A minibinder against TsaE from Piscirickettsiaceae

The surface covered by the binder lay mostly on loops of the tRNA threonylcarbamoyladenosine biosynthesis protein TsaE from Piscirickettsiaceae, and took in part of a strand and a helix. It mixed charged side chains with tyrosines and leucines. All structures and outcomes described here were computed from models of the complex, not measured.

Target sequence: MSVINDAKAFQFELADELASIEFAGQLAEACEQGEAFADGLVVYLYGDLGAGKSFFSRAFIQHFMPGQKVKSPTYTLIESYNFSTNSIHHLDLYRLCDPEELEYLAVRDLFSENFIALVEWPQKGEPLLPAADLAIELIHQDQGRKVKMLAQSPKAEVLLESIKARLA

Starting binder, 82 residues: QRPFTPEERRLLIGFAQALTALDEREERGDLTEEEEEALEEQEEEYEEELERLFEEFGADRFLIVKDENGRYNVLFRADLNQ

Co-folded model of the target and the binder:
Amino acid sequence: MSVINDAKAFQFELADELASIEFAGQLAEACEQGEAFADGLVVYLYGDLGAGKSFFSRAFIQHFMPGQKVKSPTYTLIESYNFSTNSIHHLDLYRLCDPEELEYLAVRDLFSENFIALVEWPQKGEPLLPAADLAIELIHQDQGRKVKMLAQSPKAEVLLESIKARLA
Amino acid sequence: QRPFTPEERRLLIGFAQALTALDEREERGDLTEEEEEALEEQEEEYEEELERLFEEFGADRFLIVKDENGRYNVLFRADLNQ
């Protein structure tokens, strides 16, 4: 069942894994050109197991850090990648049992300055996660993916318009 | 649900320490291609072992998390309900 049901969501299709890598790169370029790290950007990633959230996240991180080994945070909850003055925090909350566990993990300290957070399974952390700027849902379709994107802050609205222009 | 025995806690803590040690080797920066390939294989083995540990000991009973110093630690959920 789809999580993003807003009529304002931007929807498109990805034919295969290569298209998913290209989309991650286009989002990363838009983030770079839009200075998305400044004051932070919180991205929620929705989708079932195997929908490609971690694959997308790896491609996004590797855009900024070519050759960076990207570890799955499924078992460790959080993996952070620091470069220059910026950070990308990759969270996977699949194994979170209780949202209040986020307070013991001091996750809020990650969201201070010059970051982009990619949060998989964000519903597991509600209501204790910061609000998303951007929500992305990956939905299985036979050999590819359907993508839904919803901007939830003014910064994300600008970013989403850049993405729409890039994918046109 | 019964608490982990001291032996079980040491095993899980030891594995978290092994994950930290692997990270530290990867960060040294002057690795050969062969050394990088060996570390990739070891990382895959550790990921498989981690999956096995969650299955064996119960995914709802512990987490392995990285602290502010970059070290992996075990968070035993029973300790949080104190």

At the start, acidic residues on the binder's first two helices faced target Lys69 and Lys71, and the second helix also covered target Tyr75. The binder's two strands met target Thr76, Leu77, Glu79 and Leu105, while its third helix reached target Arg95, Cys97, Glu101 and Tyr104. Each step applied two edits to the running best, initially the starting design.

The first step, E43F with R77Q, was predicted to be strongly deleterious and was discarded. Binder Glu43, in the second helix, had rested against target Lys71. Binder Arg77, in the third, had hydrogen-bonded to the backbone of target Arg95, touched Cys97 and formed a salt bridge with Glu101. The edited binder could not be placed reliably. Glutamine lacks arginine's charge and reach, but either edit could have been responsible.

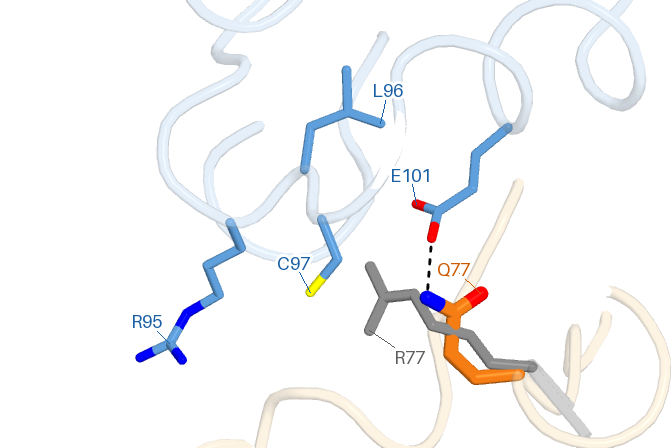
R77Q near target Arg95, Leu96, Cys97 and Glu101, with the old side chain in gray, the new one in orange and target residues in blue. In every panel, a dashed line is a polar contact in that particular model; the text counts only contacts that most of the models share.

With E47Y and V65Y, predicted affinity rose, and this design became the running best. In the binder's second helix, Glu47 had only grazed target Ser72, whereas Tyr47 hydrogen-bonded to its backbone. On the first strand, binder Tyr65 kept valine's contact with target Leu105. The new bond and a broader nonpolar face may both have helped.

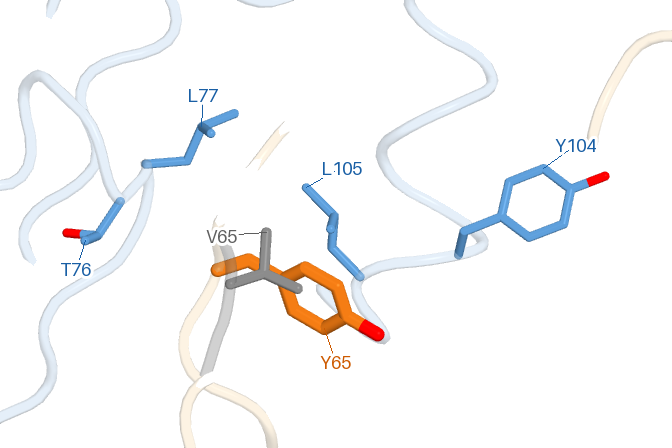
V65Y beside target Thr76, Leu77, Tyr104 and Leu105.

L50E with E51L was expected to reduce affinity and was not kept. Both second-helix residues had lain against target Tyr75. After the exchange, binder Leu51 still did, but Glu50 met target Thr76, and binder Glu43 lost a salt bridge to target Lys69. A carboxylate was probably a poor substitute for leucine beside the aromatic ring.

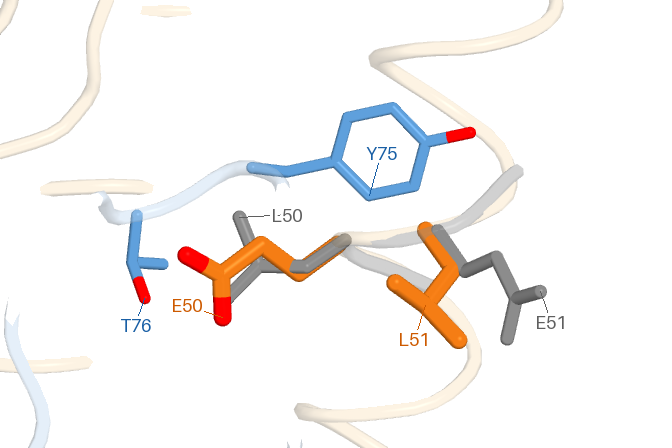
E51L and L50E near target Tyr75 and Thr76, with the old binder superimposed on the new pose.

E26K and Y47F together were predicted to weaken binding and were dropped. Binder Glu26, in the first helix, had formed salt bridges with target Lys69 and Lys71; Lys26 held no lasting contact, plausibly because like charges repelled. Binder Phe47, lacking the hydroxyl, gave up the hydrogen bond to target Ser72 and leaned on Thr76.

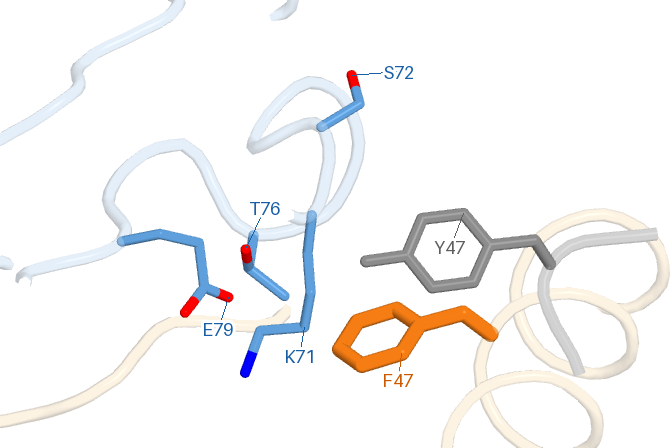
Y47F among target Lys71, Ser72, Thr76 and Glu79.

The next step, F4L with E26Q, was predicted to be beneficial, and both edits were carried forward. Binder position 4, in a loop, made no persistent target contact with either side chain. Binder Gln26 traded glutamate's salt bridges for a hydrogen bond to target Lys71. A negative charge thus seemed dispensable here, perhaps because other binder acids already served these lysines, although the gain could not be assigned to one edit.

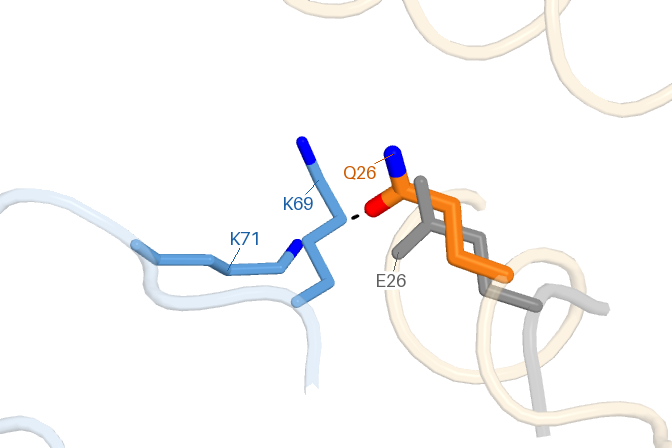
E26Q with target Lys69 and Lys71.

After L50V and N81M, predicted affinity fell, so the running best stood. Binder Val50 still touched target Tyr75, while position 81, in the third helix, engaged the target neither before nor after. Binder Glu43 lost its salt bridge to target Lys71. Valine, shorter than leucine and less suited to a helix, may have seated this segment less well.

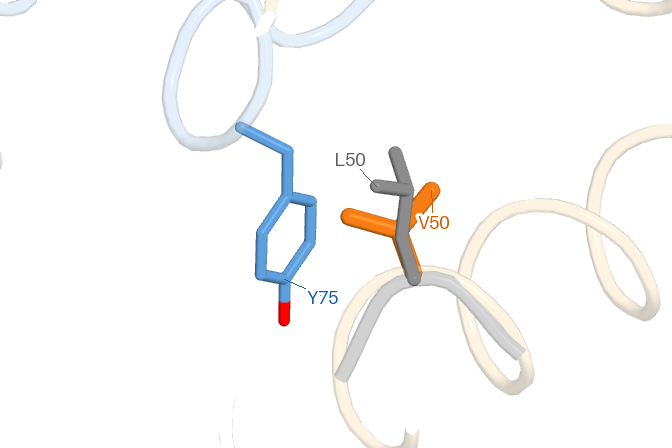
L50V next to target Tyr75.

F54Y with Y72H was expected to enhance affinity and gave the new running best. In the second helix, binder Phe54 had contacted target Tyr75 and Arg95; Tyr54 kept only Arg95. On the second strand, binder His72 stayed against target Thr76 but lost tyrosine's contact and hydrogen bond with Glu79. Elsewhere, binder Glu43 settled against target Lys71, and binder Leu63 against target Leu105. Since the edited residues only shed contacts, the interface offered no clear explanation.

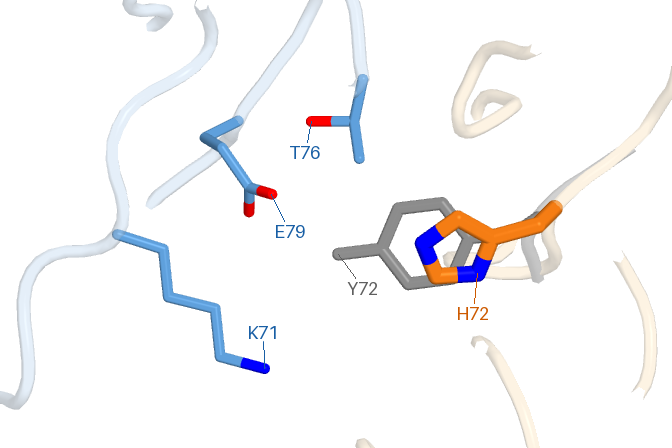
Y72H near target Lys71, Thr76 and Glu79.

K66Q and R77H made the design far less likely to bind, by the model, and were rejected. Binder Lys66, on the first strand, had made a salt bridge with target Glu79 and a main-chain hydrogen bond with Thr76, though it lay near the like charge of Lys71. Binder Arg77 had paired with target Glu101. No dependable arrangement of the complex emerged, possibly because both target glutamates lost their charged partners.

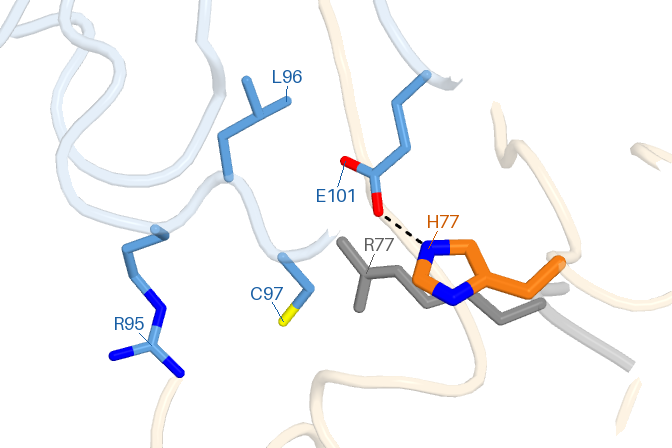
R77H with target Arg95, Leu96, Cys97 and Glu101.

The pair L50Y and D60V was predicted to be deleterious and was set aside. Binder Tyr50 retained the contact with target Tyr75 and added a hydrogen bond to the backbone of Thr74. Binder loop position 60 only brushed target Cys97 in either form. However, binder Glu40 lost its salt bridge to target Lys69, and the recently gained contacts of binder Glu43 and Leu63 disappeared, suggesting that the larger ring disturbed the wider fit.

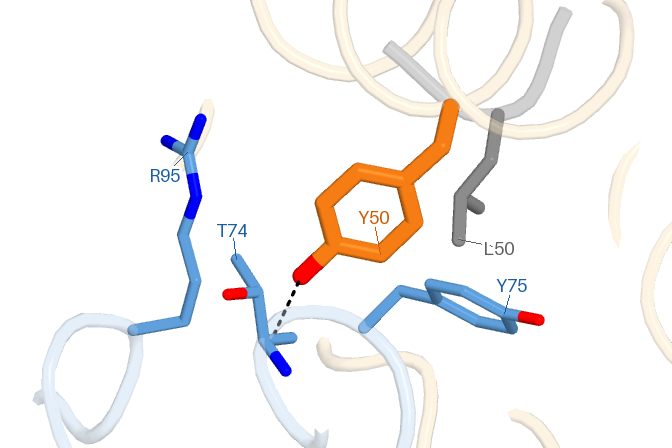
L50Y beside target Thr74, Tyr75 and Arg95.

E34A with L75F was predicted to be neutral and was not adopted. Binder position 34, in the second helix, stayed clear of the target. On the second strand, binder Leu75 had touched target Glu101, and Phe75 reached Tyr104 and Leu105 as well. Losses may have offset this, as binder Leu63 parted from target Leu105 and binder His72 from target Thr76.

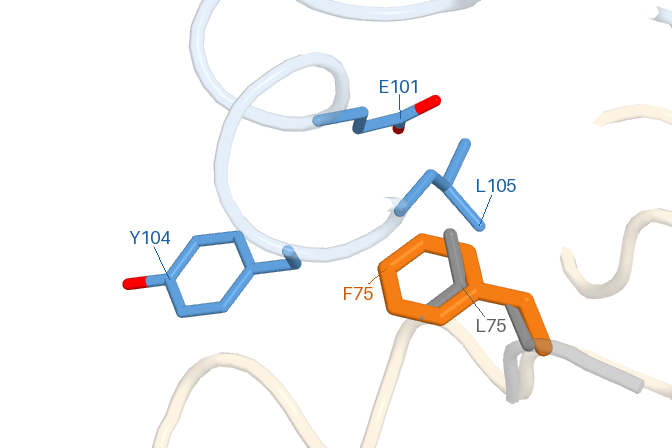
L75F near target Glu101, Tyr104 and Leu105.

N73L and A78E left predicted affinity about the same, and the running best was retained. These binder positions, on the second strand and third helix respectively, had no stable target contact before or after, consistent with their tolerance of quite different chemistry.

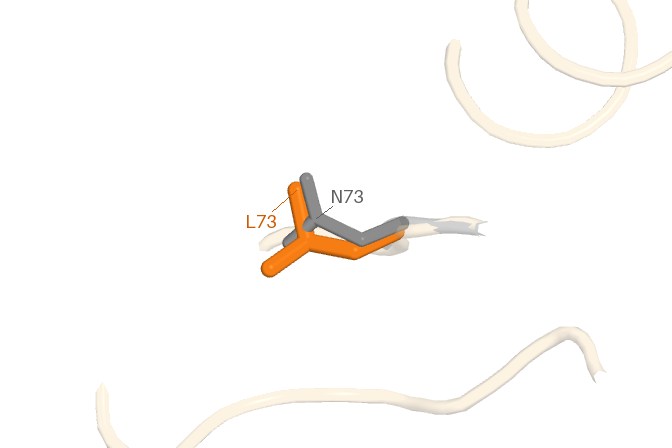
N73L, with no target residue close enough to be drawn.

Combining L19M with L75F was expected to make little difference to affinity, and neither edit was kept. Binder position 19, in the first helix, remained out of contact. Binder Phe75 again extended to target Tyr104 and Leu105, and again binder Leu63 and His72 lost the same contacts.

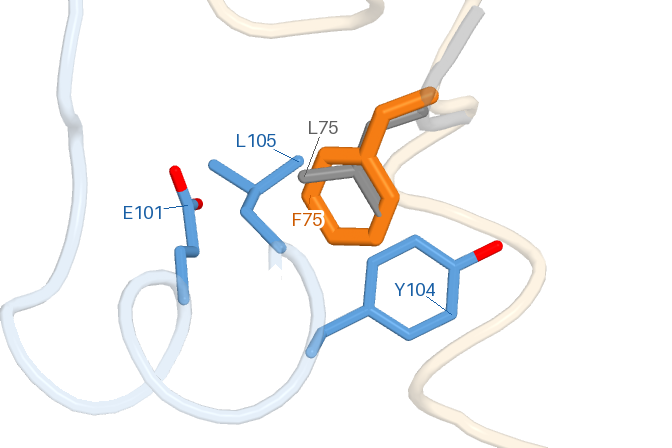
L75F with target Glu101, Tyr104 and Leu105.

N73L paired with L75F was also predicted to be neutral, leaving the running best in place. Binder Leu73 found no partner, Phe75 made the same contacts as before, and binder Leu63 this time lost touch with target Arg95. In each pairing, the phenyl ring seemed to redistribute contact without improving the overall fit.

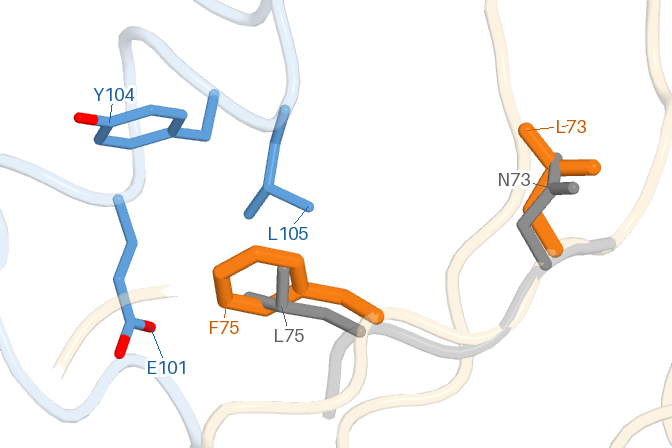
L75F and N73L, shown with target Glu101, Tyr104 and Leu105.

With A59G and E68K, both in binder loops, predicted affinity hardly moved, and the edits were not carried forward. Binder Ala59 had skimmed target Arg95 and Cys97; Gly59 skimmed only Cys97. Binder Glu68 had been in marginal contact with target Ala106, whereas Lys68 formed a salt bridge with target Asp109. Ion pairs at an interface's rim compete with water, which may explain the lack of benefit.

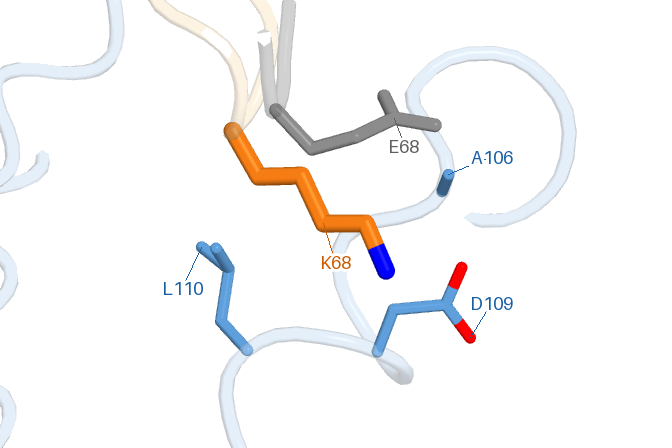
E68K near target Ala106, Asp109 and Leu110.

Predicted affinity fell sharply with R77N and L80Q, which were discarded. Asparagine could not reproduce the salt bridge from binder Arg77 to target Glu101, and glutamine put a polar amide where binder Leu80, also in the third helix, had covered target Tyr104. As with the other replacements of Arg77, no trustworthy complex was obtained.

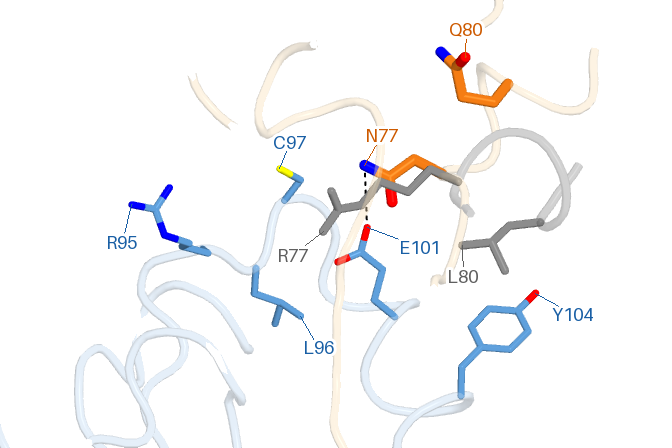
R77N and L80Q with target Arg95, Leu96, Cys97, Glu101 and Tyr104.

E43D with Y65F was predicted to weaken binding greatly and was not kept. Binder Asp43 preserved the salt bridges to target Lys69 and Lys71 but no longer lay against Lys71, and binder Phe65 still met target Leu105. The shorter acid or the missing hydroxyl may have mattered, but the contacts did not account for so large an effect.

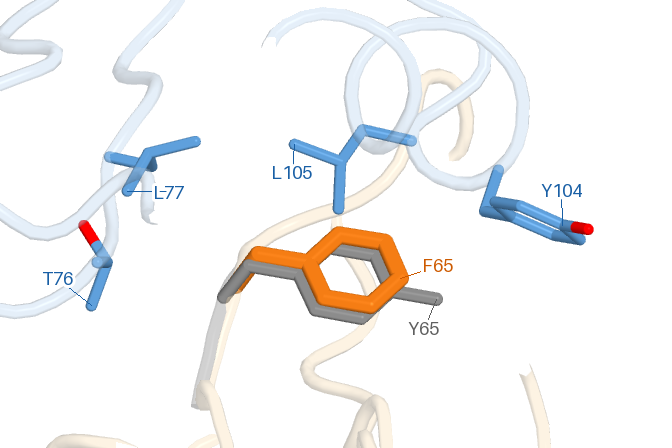
Y65F beside target Thr76, Leu77, Tyr104 and Leu105.

The best design overall came from the seventh step and carried F4L, E26Q, E47Y, F54Y, V65Y and Y72H. It was far more likely to bind than the starting design, by the model, and its interface was predicted with confidence.

Final binder: QRPLTPEERRLLIGFAQALTALDERQERGDLTEEEEEALEEQEEEYYEELERLYEEFGADRFLIYKDENGRHNVLFRADLNQ

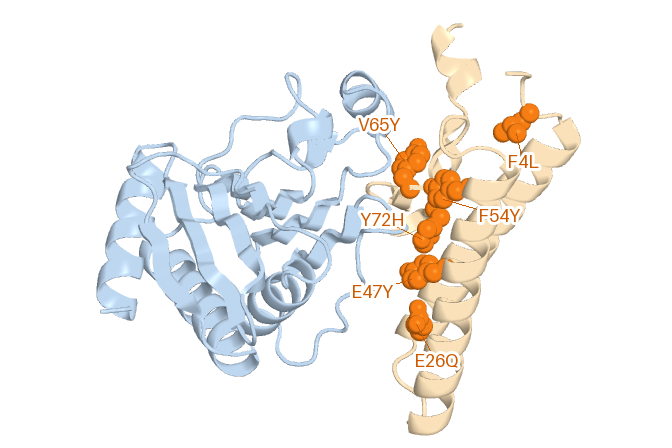
The whole final complex, with the target in pale blue, the binder in pale orange and side chains that differ from the start as orange spheres.

The predictions favored a binder that met target Lys69 and Lys71 with acids at positions 23, 40 and 43 and a neutral amide at 26. They favored binder Tyr47, Leu50 and Glu51 around target Tyr75, with Tyr54 against target Arg95 and His72 against target Thr76. Binder Leu63, Tyr65 and Leu80 supplied nonpolar cover for target Leu77, Tyr104 and Leu105, while the long cations Lys66 and Arg77 answered target Glu79 and Glu101.

Because edits came in pairs, the cautions remained inferences. The most consistent were against replacing binder Arg77 and against an acidic, smaller or aromatic residue in place of Leu50. The predictions also disfavored designs that altered binder Glu43, put lysine at 26, removed the hydroxyl of Tyr47 or Tyr65, or placed glutamine at 66 or 80, and they gave no clear reward for added contacts at 68 or 75.